Scientist: The target is a DUF1488 domain-containing protein from Gammaproteobacteria: MDIDFTSDYVVNDNDVTFFAIVDNQTVACIVSKAALLELTNPDDEDEAETLFLDHQYKFEEIAEGMIRNHQAVDGEVHITSTELL

The starting antibody Fv, numbered sequentially along its heavy (H:) and light (L:) chains, is: VH: QVQLQESGPGLVKPSQTLSLTCTVSGGSISDKYYYWSWIRQPPGKGLEWIGVIRYRGSTNYSPSLKSRVSISWDTSKNQFSLKLSSVTPADTAVYYCARSPRGTPSDEGVYWGQGTMVTVSS VL: QSALTQPPSVSGTPGQSVTISCAGANNDIGRHIYASWYQQLPGTAPKLMIYKISKRASGIPDRFSGSKSGNTASLTISGLQAEDEADYYCASDLDIGRDVFGTGTKLTVL

Here is the predicted structure of the unmutated complex.
Amino acid sequence: MDIDFTSDYVVNDNDVTFFAIVDNQTVACIVSKAALLELTNPDDEDEAETLFLDHQYKFEEIAEGMIRNHQAVDGEVHITSTELL
Amino acid sequence: QVQLQESGPGLVKPSQTLSLTCTVSGGSISDKYYYWSWIRQPPGKGLEWIGVIRYRGSTNYSPSLKSRVSISWDTSKNQFSLKLSSVTPADTAVYYCARSPRGTPSDEGVYWGQGTMVTVSS
Amino acid sequence: QSALTQPPSVSGTPGQSVTISCAGANNDIGRHIYASWYQQLPGTAPKLMIYKISKRASGIPDRFSGSKSGNTASLTISGLQAEDEADYYCASDLDIGRDVFGTGTKLTVL
Repeated sequence: MDIDFTSDYVVNDNDVTFFAIVDNQTVACIVSKAALLELTNPDDEDEAETLFLDHQYKFEEIAEGMIRNHQAVDGEVHITSTELL
Repeated sequence: QVQLQESGPGLVKPSQTLSLTCTVSGGSISDKYYYWSWIRQPPGKGLEWIGVIRYRGSTNYSPSLKSRVSISWDTSKNQFSLKLSSVTPADTAVYYCARSPRGTPSDEGVYWGQGTMVTVSS
Repeated sequence: QSALTQPPSVSGTPGQSVTISCAGANNDIGRHIYASWYQQLPGTAPKLMIYKISKRASGIPDRFSGSKSGNTASLTISGLQAEDEADYYCASDLDIGRDVFGTGTKLTVL
């Protein structure tokens, strides 16, 4: 299983979505705002986008593990606060 | 095209504070998509990351230097600066400033200054 | 010391391939920790050659390649040329812009 993360991402009201190419198929990796805050433990004033960018490799690591464990459903993996603990 | 240029005294006495400035042209240091870094290299030795400043002036420092280092910026002058307190001869190095993109590693927008030699000696 | 371990020197003759290793004793170059490679010519700033383990920076010849196996990243230079004589550093990319550099390798072209 070949997994390669692109540099593309989308910032939404409650999440940030980034993308993996898995054996030539796109998987959307959706990080909830709760997971962003829990993993980054930010000083109060940073935006979801900047929290994601500072810690993107952590989210890529988590998403890869989920993809390899066959947790993608309908081309998506969801990284929530419960997945992190 | 972005260019970075280090400036500051080439000679600093032990126990003093080393102070360097990086002047950025061709781009804004307040751009939220970049890290602005200091890296040093003692003569004949390897590279050592010192720290970064980024969006809203937030900083991250090397654990081994954290107690002595301060990085700040002046966005109106498009400059960022390094202060290293209580220097010893072990702080003698070429000091580089650099820009790198935030997020996943990329070759786009990576720039280094030419470096400036700082000697710490009596 | 938290530096990544590299051989102090490697050598080769023109046209050969050489490989420079980069291993983390206490820094895991695991599946999700990216490595970069820099070339430093005498008296100059480091130049990015490889990022994200195996991606070549813009303008870097395809005779430079990067790979990873387990806890070790590798830079391979095929078709070695005299101009490749330089110091080479790996770096592990960490969060909030932190880098951990390797100890450095001097490449000599005989």

Colleague: Every structure and every gain, loss or neutral effect here is computed, not measured.

Scientist: What happens to binding with isoleucine in place of H:Arg102, tyrosine in place of both L:His32 and L:Ile96, and lysine in place of L:Tyr34?

Colleague: Predicted binding deteriorates sharply, and no reliable pose emerges. Originally, H:Arg102 in CDR-H3 forms a salt bridge with target Asp54, which isoleucine cannot do. In CDR-L1, L:His32 and L:Tyr34 hydrogen-bond to target Glu64 and Glu60, respectively. Any of the mutations could be responsible.

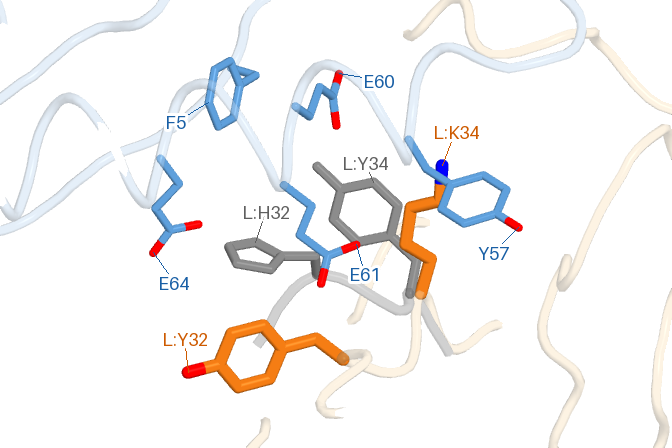
Tyrosine at L:32 and lysine at L:34 are overlaid on the earlier pose near target Glu60, Glu61 and Glu64, with old side chains gray, new ones orange and target residues blue. Each close-up shows one of several predicted models, with close polar atoms joined by dashes; a bond that most other predictions lack is treated as absent in the text.

Scientist: What is your estimate for tyrosine in place of both H:Gly103 and L:Arg31, leucine in place of H:Thr104, and asparagine in place of L:Tyr34?

Colleague: Binding weakens greatly by this estimate, with no dependable pose. H:Gly103 makes a backbone hydrogen bond with target Leu53, an approach that may leave little room for a ring. Leucine also lacks the hydroxyl that H:Thr104 offers target Glu60.

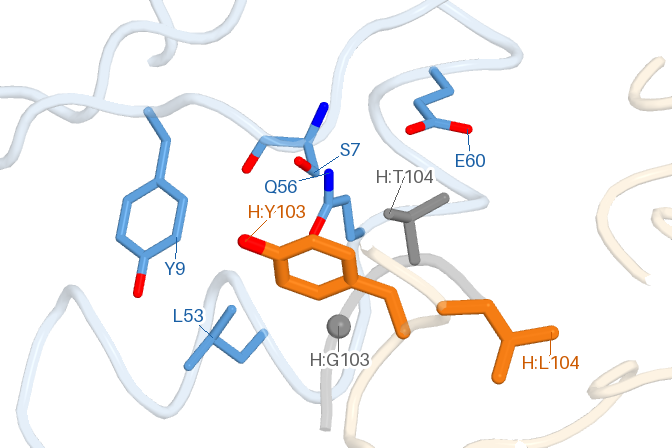
Tyrosine at H:103 and leucine at H:104 are overlaid on the earlier pose near target Leu53, Gln56 and Glu60.

Scientist: Is binding worse or better with valine in place of H:Tyr35, glutamate in place of H:Tyr55, asparagine in place of L:Tyr34, and tyrosine in place of L:Asp95?

Colleague: Worse, in the prediction, and the pose shifts. H:Tyr35 and L:Tyr34 give up their hydrogen bonds to target Asp54 and Glu60. In CDR-L3, L:Asp95 bonds to target His55 and Lys58, but tyrosine only grazes them. New contacts, including H:Lys66 with target Asp44, apparently fail to compensate.

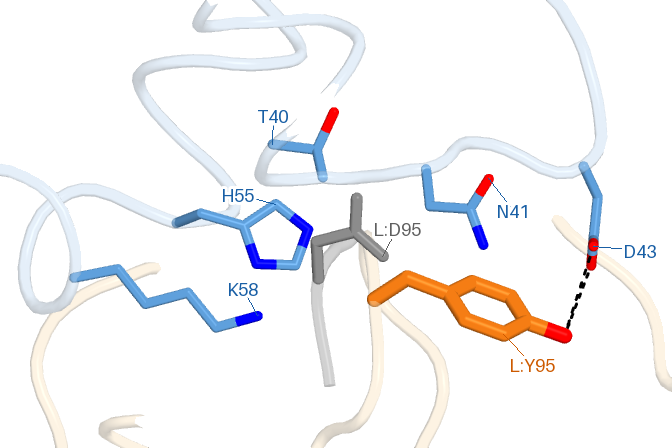
Tyrosine at L:95 appears near target His55 and Lys58, with the old binder overlaid on the new pose.

Scientist: Does the modelled complex tighten or loosen with threonine in place of H:Tyr33, histidine in place of H:Arg56, arginine in place of L:Lys52, and phenylalanine in place of L:Leu94?

Colleague: It loosens greatly, leaving the pose uncertain. In the current lead, H:Arg56 pairs with target Glu47, and L:Lys52 hydrogen-bonds to the backbone of target Phe5. Histidine is shorter than arginine and mostly uncharged, so it may suit that acidic loop poorly.

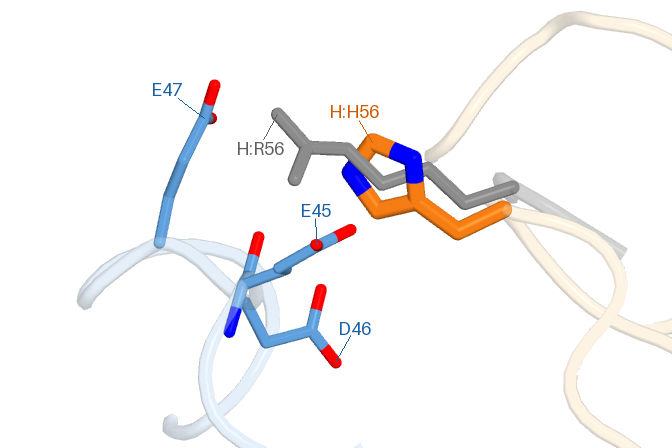
Histidine at H:56 is overlaid on the earlier pose near target Glu45, Asp46 and Glu47.

Scientist: Is complex formation favoured by arginine in place of H:Tyr33, methionine in place of H:Gly103, and lysine in place of both H:Tyr35 and L:Tyr34?

Colleague: The prediction strongly disfavours it and settles on no pose. These tyrosines hydrogen-bond to target Glu49, Asp54 and Glu60, so positive replacements look reasonable. Shape may matter as much as charge, or methionine may crowd target Leu53.

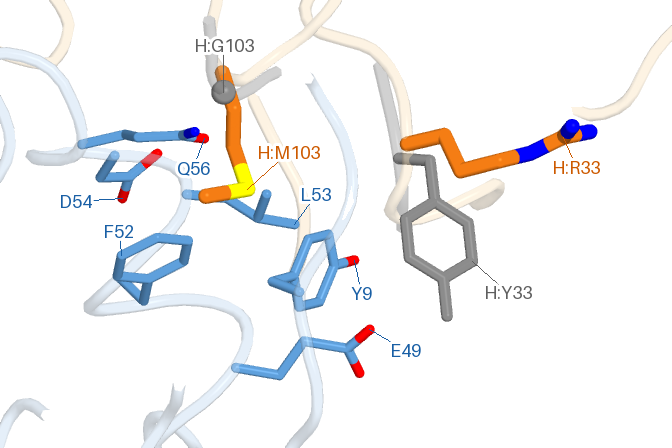
Methionine at H:103 and arginine at H:33 are overlaid on the earlier pose near target Glu49, Leu53 and Asp54.

Scientist: What happens with lysine in place of H:Thr104, arginine in place of both L:Tyr34 and L:Asp95, and glycine in place of L:Ile96?

Colleague: Binding probably deteriorates severely, and the model cannot place the antibody reliably. Although the target is acidic overall, L:Asp95 faces its Lys58, which could repel arginine. Glycine also removes the side chain resting against target Asp54 and His55.

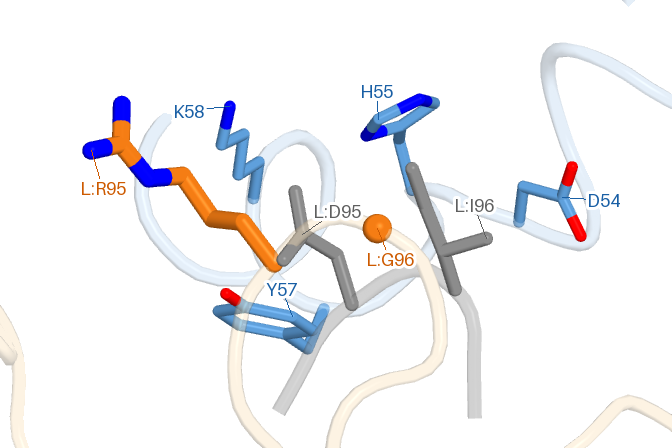
Arginine at L:95 and glycine at L:96 are overlaid on the earlier pose near target Asp54, His55 and Lys58.

Scientist: Would you estimate that histidine in place of H:Tyr33 and alanine in place of L:Ile96 strengthen, weaken or preserve binding?

Colleague: They strengthen it, by this estimate, and this variant becomes the current lead. H:His33, in CDR-H1, leaves target Glu49 and Leu53 to lie against Tyr9. L:Ala96 loses target His55 but keeps its packing and backbone hydrogen bond with Asp54. Elsewhere, L:Tyr34 gains target Tyr57 and L:Lys52 pairs with Glu60, though contacts with Gln56 and Glu61 lapse. Smaller side chains may let the interface settle, but neither mutation is tested alone.

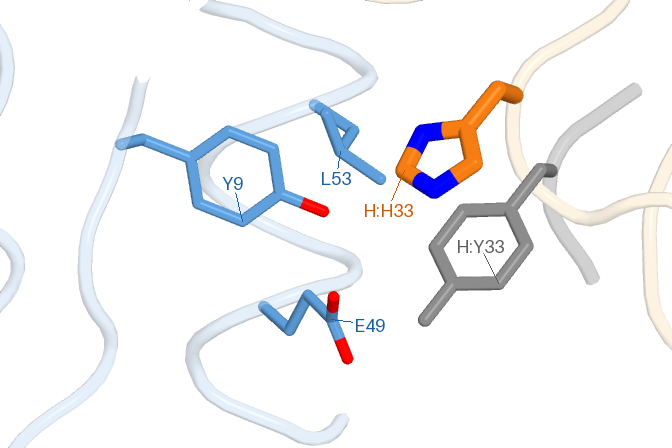
Histidine at H:33 appears with target Tyr9, Glu49 and Leu53.

Scientist: Is binding worse or better with serine in place of H:Gly103, asparagine in place of H:Thr104, and tyrosine in place of both L:Arg31 and L:Ala96?

Colleague: Much worse, as predicted, with no trustworthy pose. H:Gly103 and L:Ala96 both bond directly to the backbone of a target helix, at Leu53 and Asp54. Added bulk could disturb that close fit.

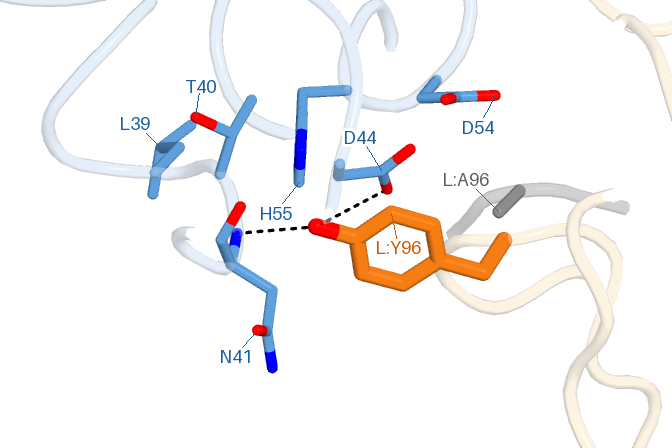
Tyrosine at L:96 appears with target residues including Asp54 and His55.

Scientist: Does the modelled complex tighten or loosen with phenylalanine in place of H:Tyr35, serine in place of L:Arg31, proline in place of L:Leu94, and tyrosine in place of L:Asp95?

Colleague: It loosens drastically, and its geometry is unresolved. Phenylalanine lacks the hydroxyl for bonding to target Asp54, and tyrosine lacks the charge for pairing with Lys58. Proline might also distort CDR-L3.

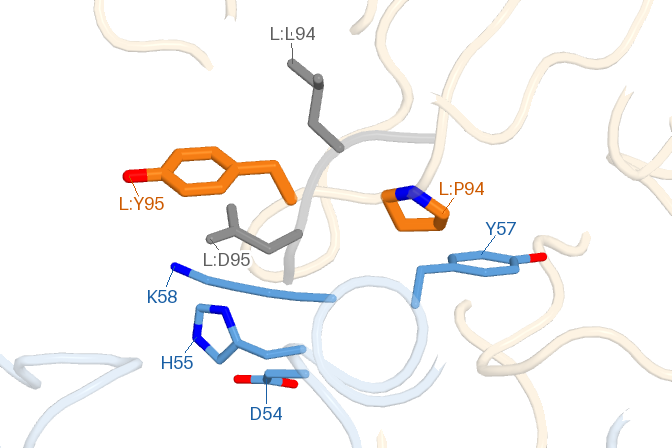
Tyrosine at L:95 and proline at L:94 appear with target His55, Tyr57 and Lys58.

Scientist: Is complex formation favoured by serine in place of H:Arg56, glycine in place of L:Asp28, leucine in place of L:Tyr34, and tyrosine in place of L:Asp93?

Colleague: It is disfavoured in the model. L:Tyr93 gains packing on target Tyr57 and a hydrogen bond to the Asp54 backbone. However, H:Ser56 loses the salt bridge to target Glu47, and L:Leu34 keeps Tyr57 but loses Glu60. Those losses plausibly outweigh the gains.

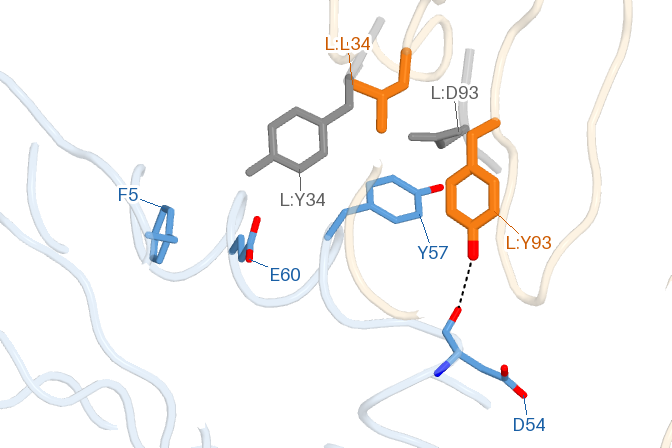
Leucine at L:34 and tyrosine at L:93 appear with target Asp54, Tyr57 and Glu60.

Scientist: What happens with glutamate in place of L:Asp93 and glycine in place of L:Ala96?

Colleague: Binding probably deteriorates. L:Glu93 only brushes target Tyr57, as aspartate does. Glycine keeps the backbone bond to target Asp54 but loses the packing, suggesting that alanine's methyl group is useful. L:Lys52 also loses target Glu60, while contacts with Gln56, Glu61 and Glu64 return.

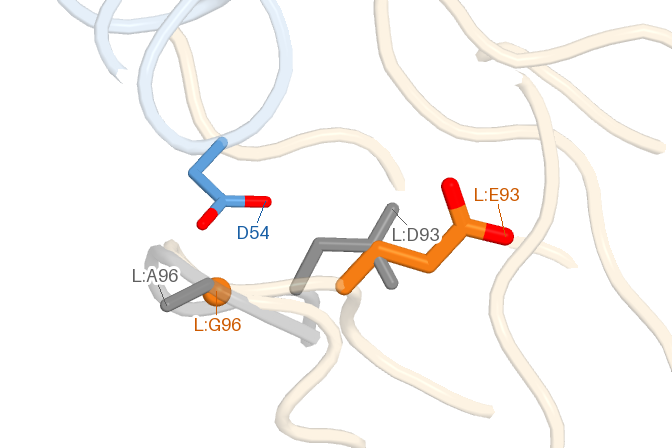
Glycine at L:96 and glutamate at L:93 appear with target Asp54.

Scientist: What is your estimate for isoleucine in place of H:Arg54 and proline in place of L:Leu94?

Colleague: Binding weakens greatly by this estimate, and no convincing pose remains. H:Arg54 in CDR-H2 forms a salt bridge with target Asp54, whereas L:Leu94 only skims Tyr57. The missing charge is a likely cause, though proline could contribute.

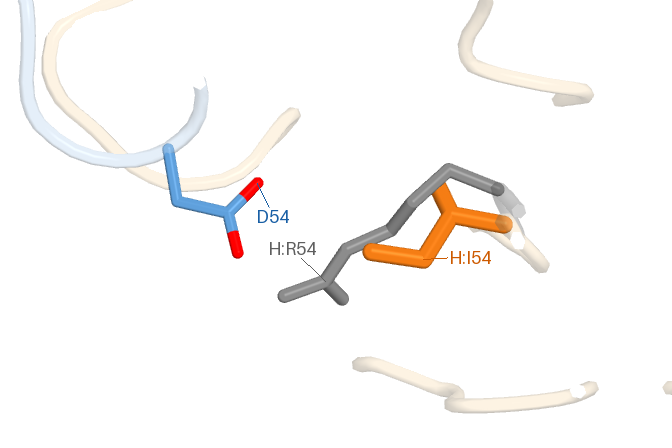
Isoleucine at H:54 appears with target Asp54.

Scientist: Is binding worse or better with glutamate in place of H:Arg102 and arginine in place of L:Lys52?

Colleague: Far worse, by prediction, without a credible pose. H:Arg102 lies against target Leu53 and pairs with Asp54, which would probably repel glutamate. Arginine at L:52 preserves the charge, but its bulkier tip may fit differently at target Phe5 and Glu60.

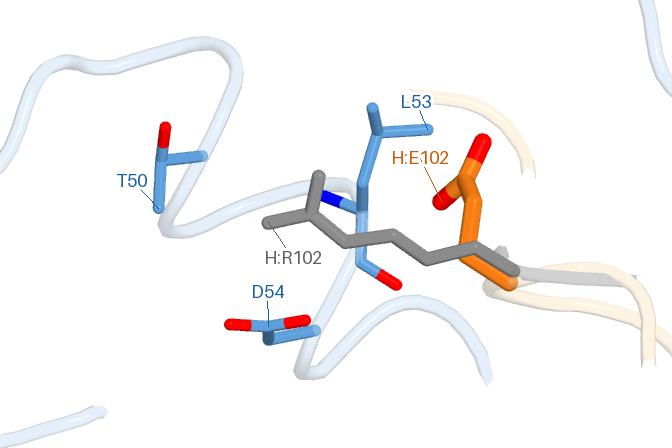
Glutamate at H:102 is overlaid on the earlier pose near target Thr50, Leu53 and Asp54.

Scientist: Does the modelled complex tighten or loosen with arginine in place of H:Ser58, aspartate in place of H:Asn60, tyrosine in place of L:Ile33, and asparagine in place of L:Ile53?

Colleague: It tightens, and this variant becomes the current lead. None of the replaced residues has a steady target contact. Now H:Arg58 forms a salt bridge with target Asp46 and L:Tyr33 packs against Tyr57, while H:Asp60 and L:Asn53 still have no lasting contact. Extending the interface seems to outweigh the loss of salt bridges from L:Lys52 to target Glu60 and from L:Asp95 to Lys58.

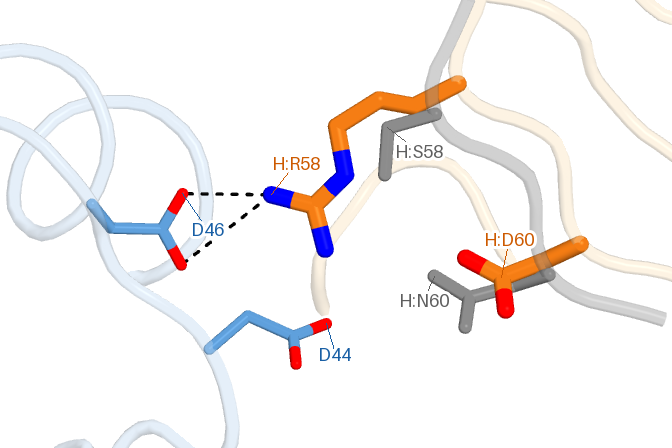
Arginine at H:58 and aspartate at H:60 appear with target Asp44 and Asp46.

Scientist: Is complex formation favoured by tyrosine in place of H:His33 and serine in place of H:Arg58?

Colleague: It is strongly disfavoured in the prediction. Tyrosine regains target Glu49 and Leu53 but forfeits histidine's hydrogen bond to Tyr9, and serine loses Asp46. Gains elsewhere, such as H:Lys32 pairing with target Glu47, do not rescue it. At least one of H:His33 and H:Arg58 therefore seems important.

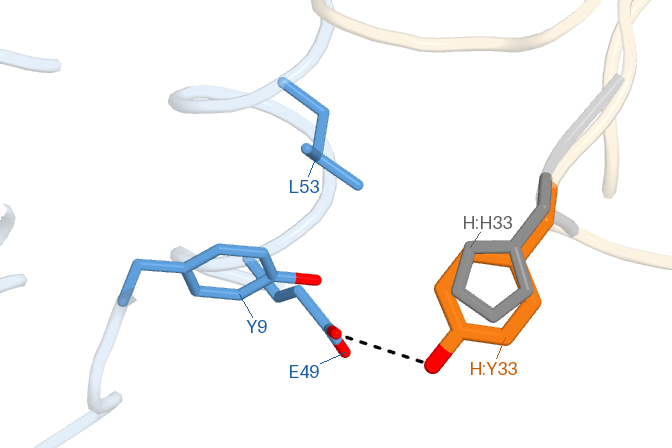
Tyrosine at H:33 appears near target Tyr9, Glu49 and Leu53, with the old binder overlaid on the new pose.

Scientist: Which design comes out best overall?

Colleague: The current lead, carrying H:His33, H:Arg58, H:Asp60, L:Tyr33, L:Asn53 and L:Ala96. It has a confidently modelled interface and is predicted to bind far better than the starting design: VH: QVQLQESGPGLVKPSQTLSLTCTVSGGSISDKHYYWSWIRQPPGKGLEWIGVIRYRGRTDYSPSLKSRVSISWDTSKNQFSLKLSSVTPADTAVYYCARSPRGTPSDEGVYWGQGTMVTVSS VL: QSALTQPPSVSGTPGQSVTISCAGANNDIGRHYYASWYQQLPGTAPKLMIYKNSKRASGIPDRFSGSKSGNTASLTISGLQAEDEADYYCASDLDAGRDVFGTGTKLTVL

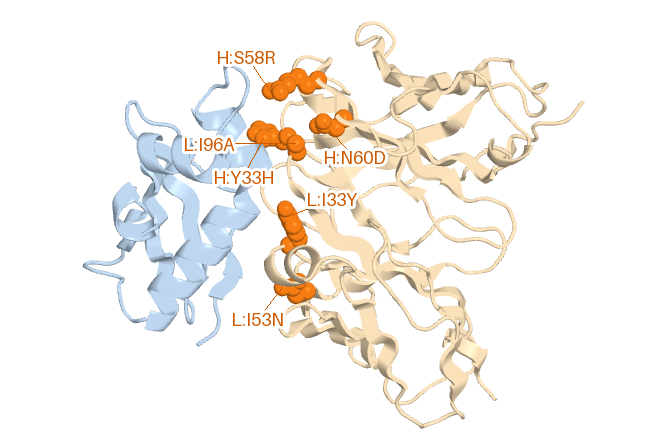
The final complex shows the target in pale blue, the binder in pale orange and the changed side chains as orange spheres.

Scientist: What does this target want from a binder?

Colleague: The predictions favour surrounding target Asp54 with positive charges at H:Arg54 and H:Arg102 and a hydroxyl at H:Tyr35. Small residues, H:Gly103 and L:Ala96, suit the backbone bonds beside it. H:Thr104 and L:Tyr34 supply hydroxyls to target Glu60, while L:Tyr33 and L:Tyr34 bring rings against Tyr57.

Around the edge, H:Arg58, H:Lys32 and L:Lys55 meet target Asp46, Glu49 and Asp4, respectively. Polar H:His33, L:Asp95 and L:Lys52 bond to target Tyr9, His55 and the Phe5 backbone.

Since the mutations come in groups, individual roles remain inferences. Still, the predictions argue against removing the charges around target Asp54, enlarging H:Gly103, putting tyrosine or glycine at L:96, or replacing L:Tyr34 or L:Asp95. Positive charge appears useful where it reaches a free acidic side chain, but not as a substitute for existing hydrogen bonds and packing.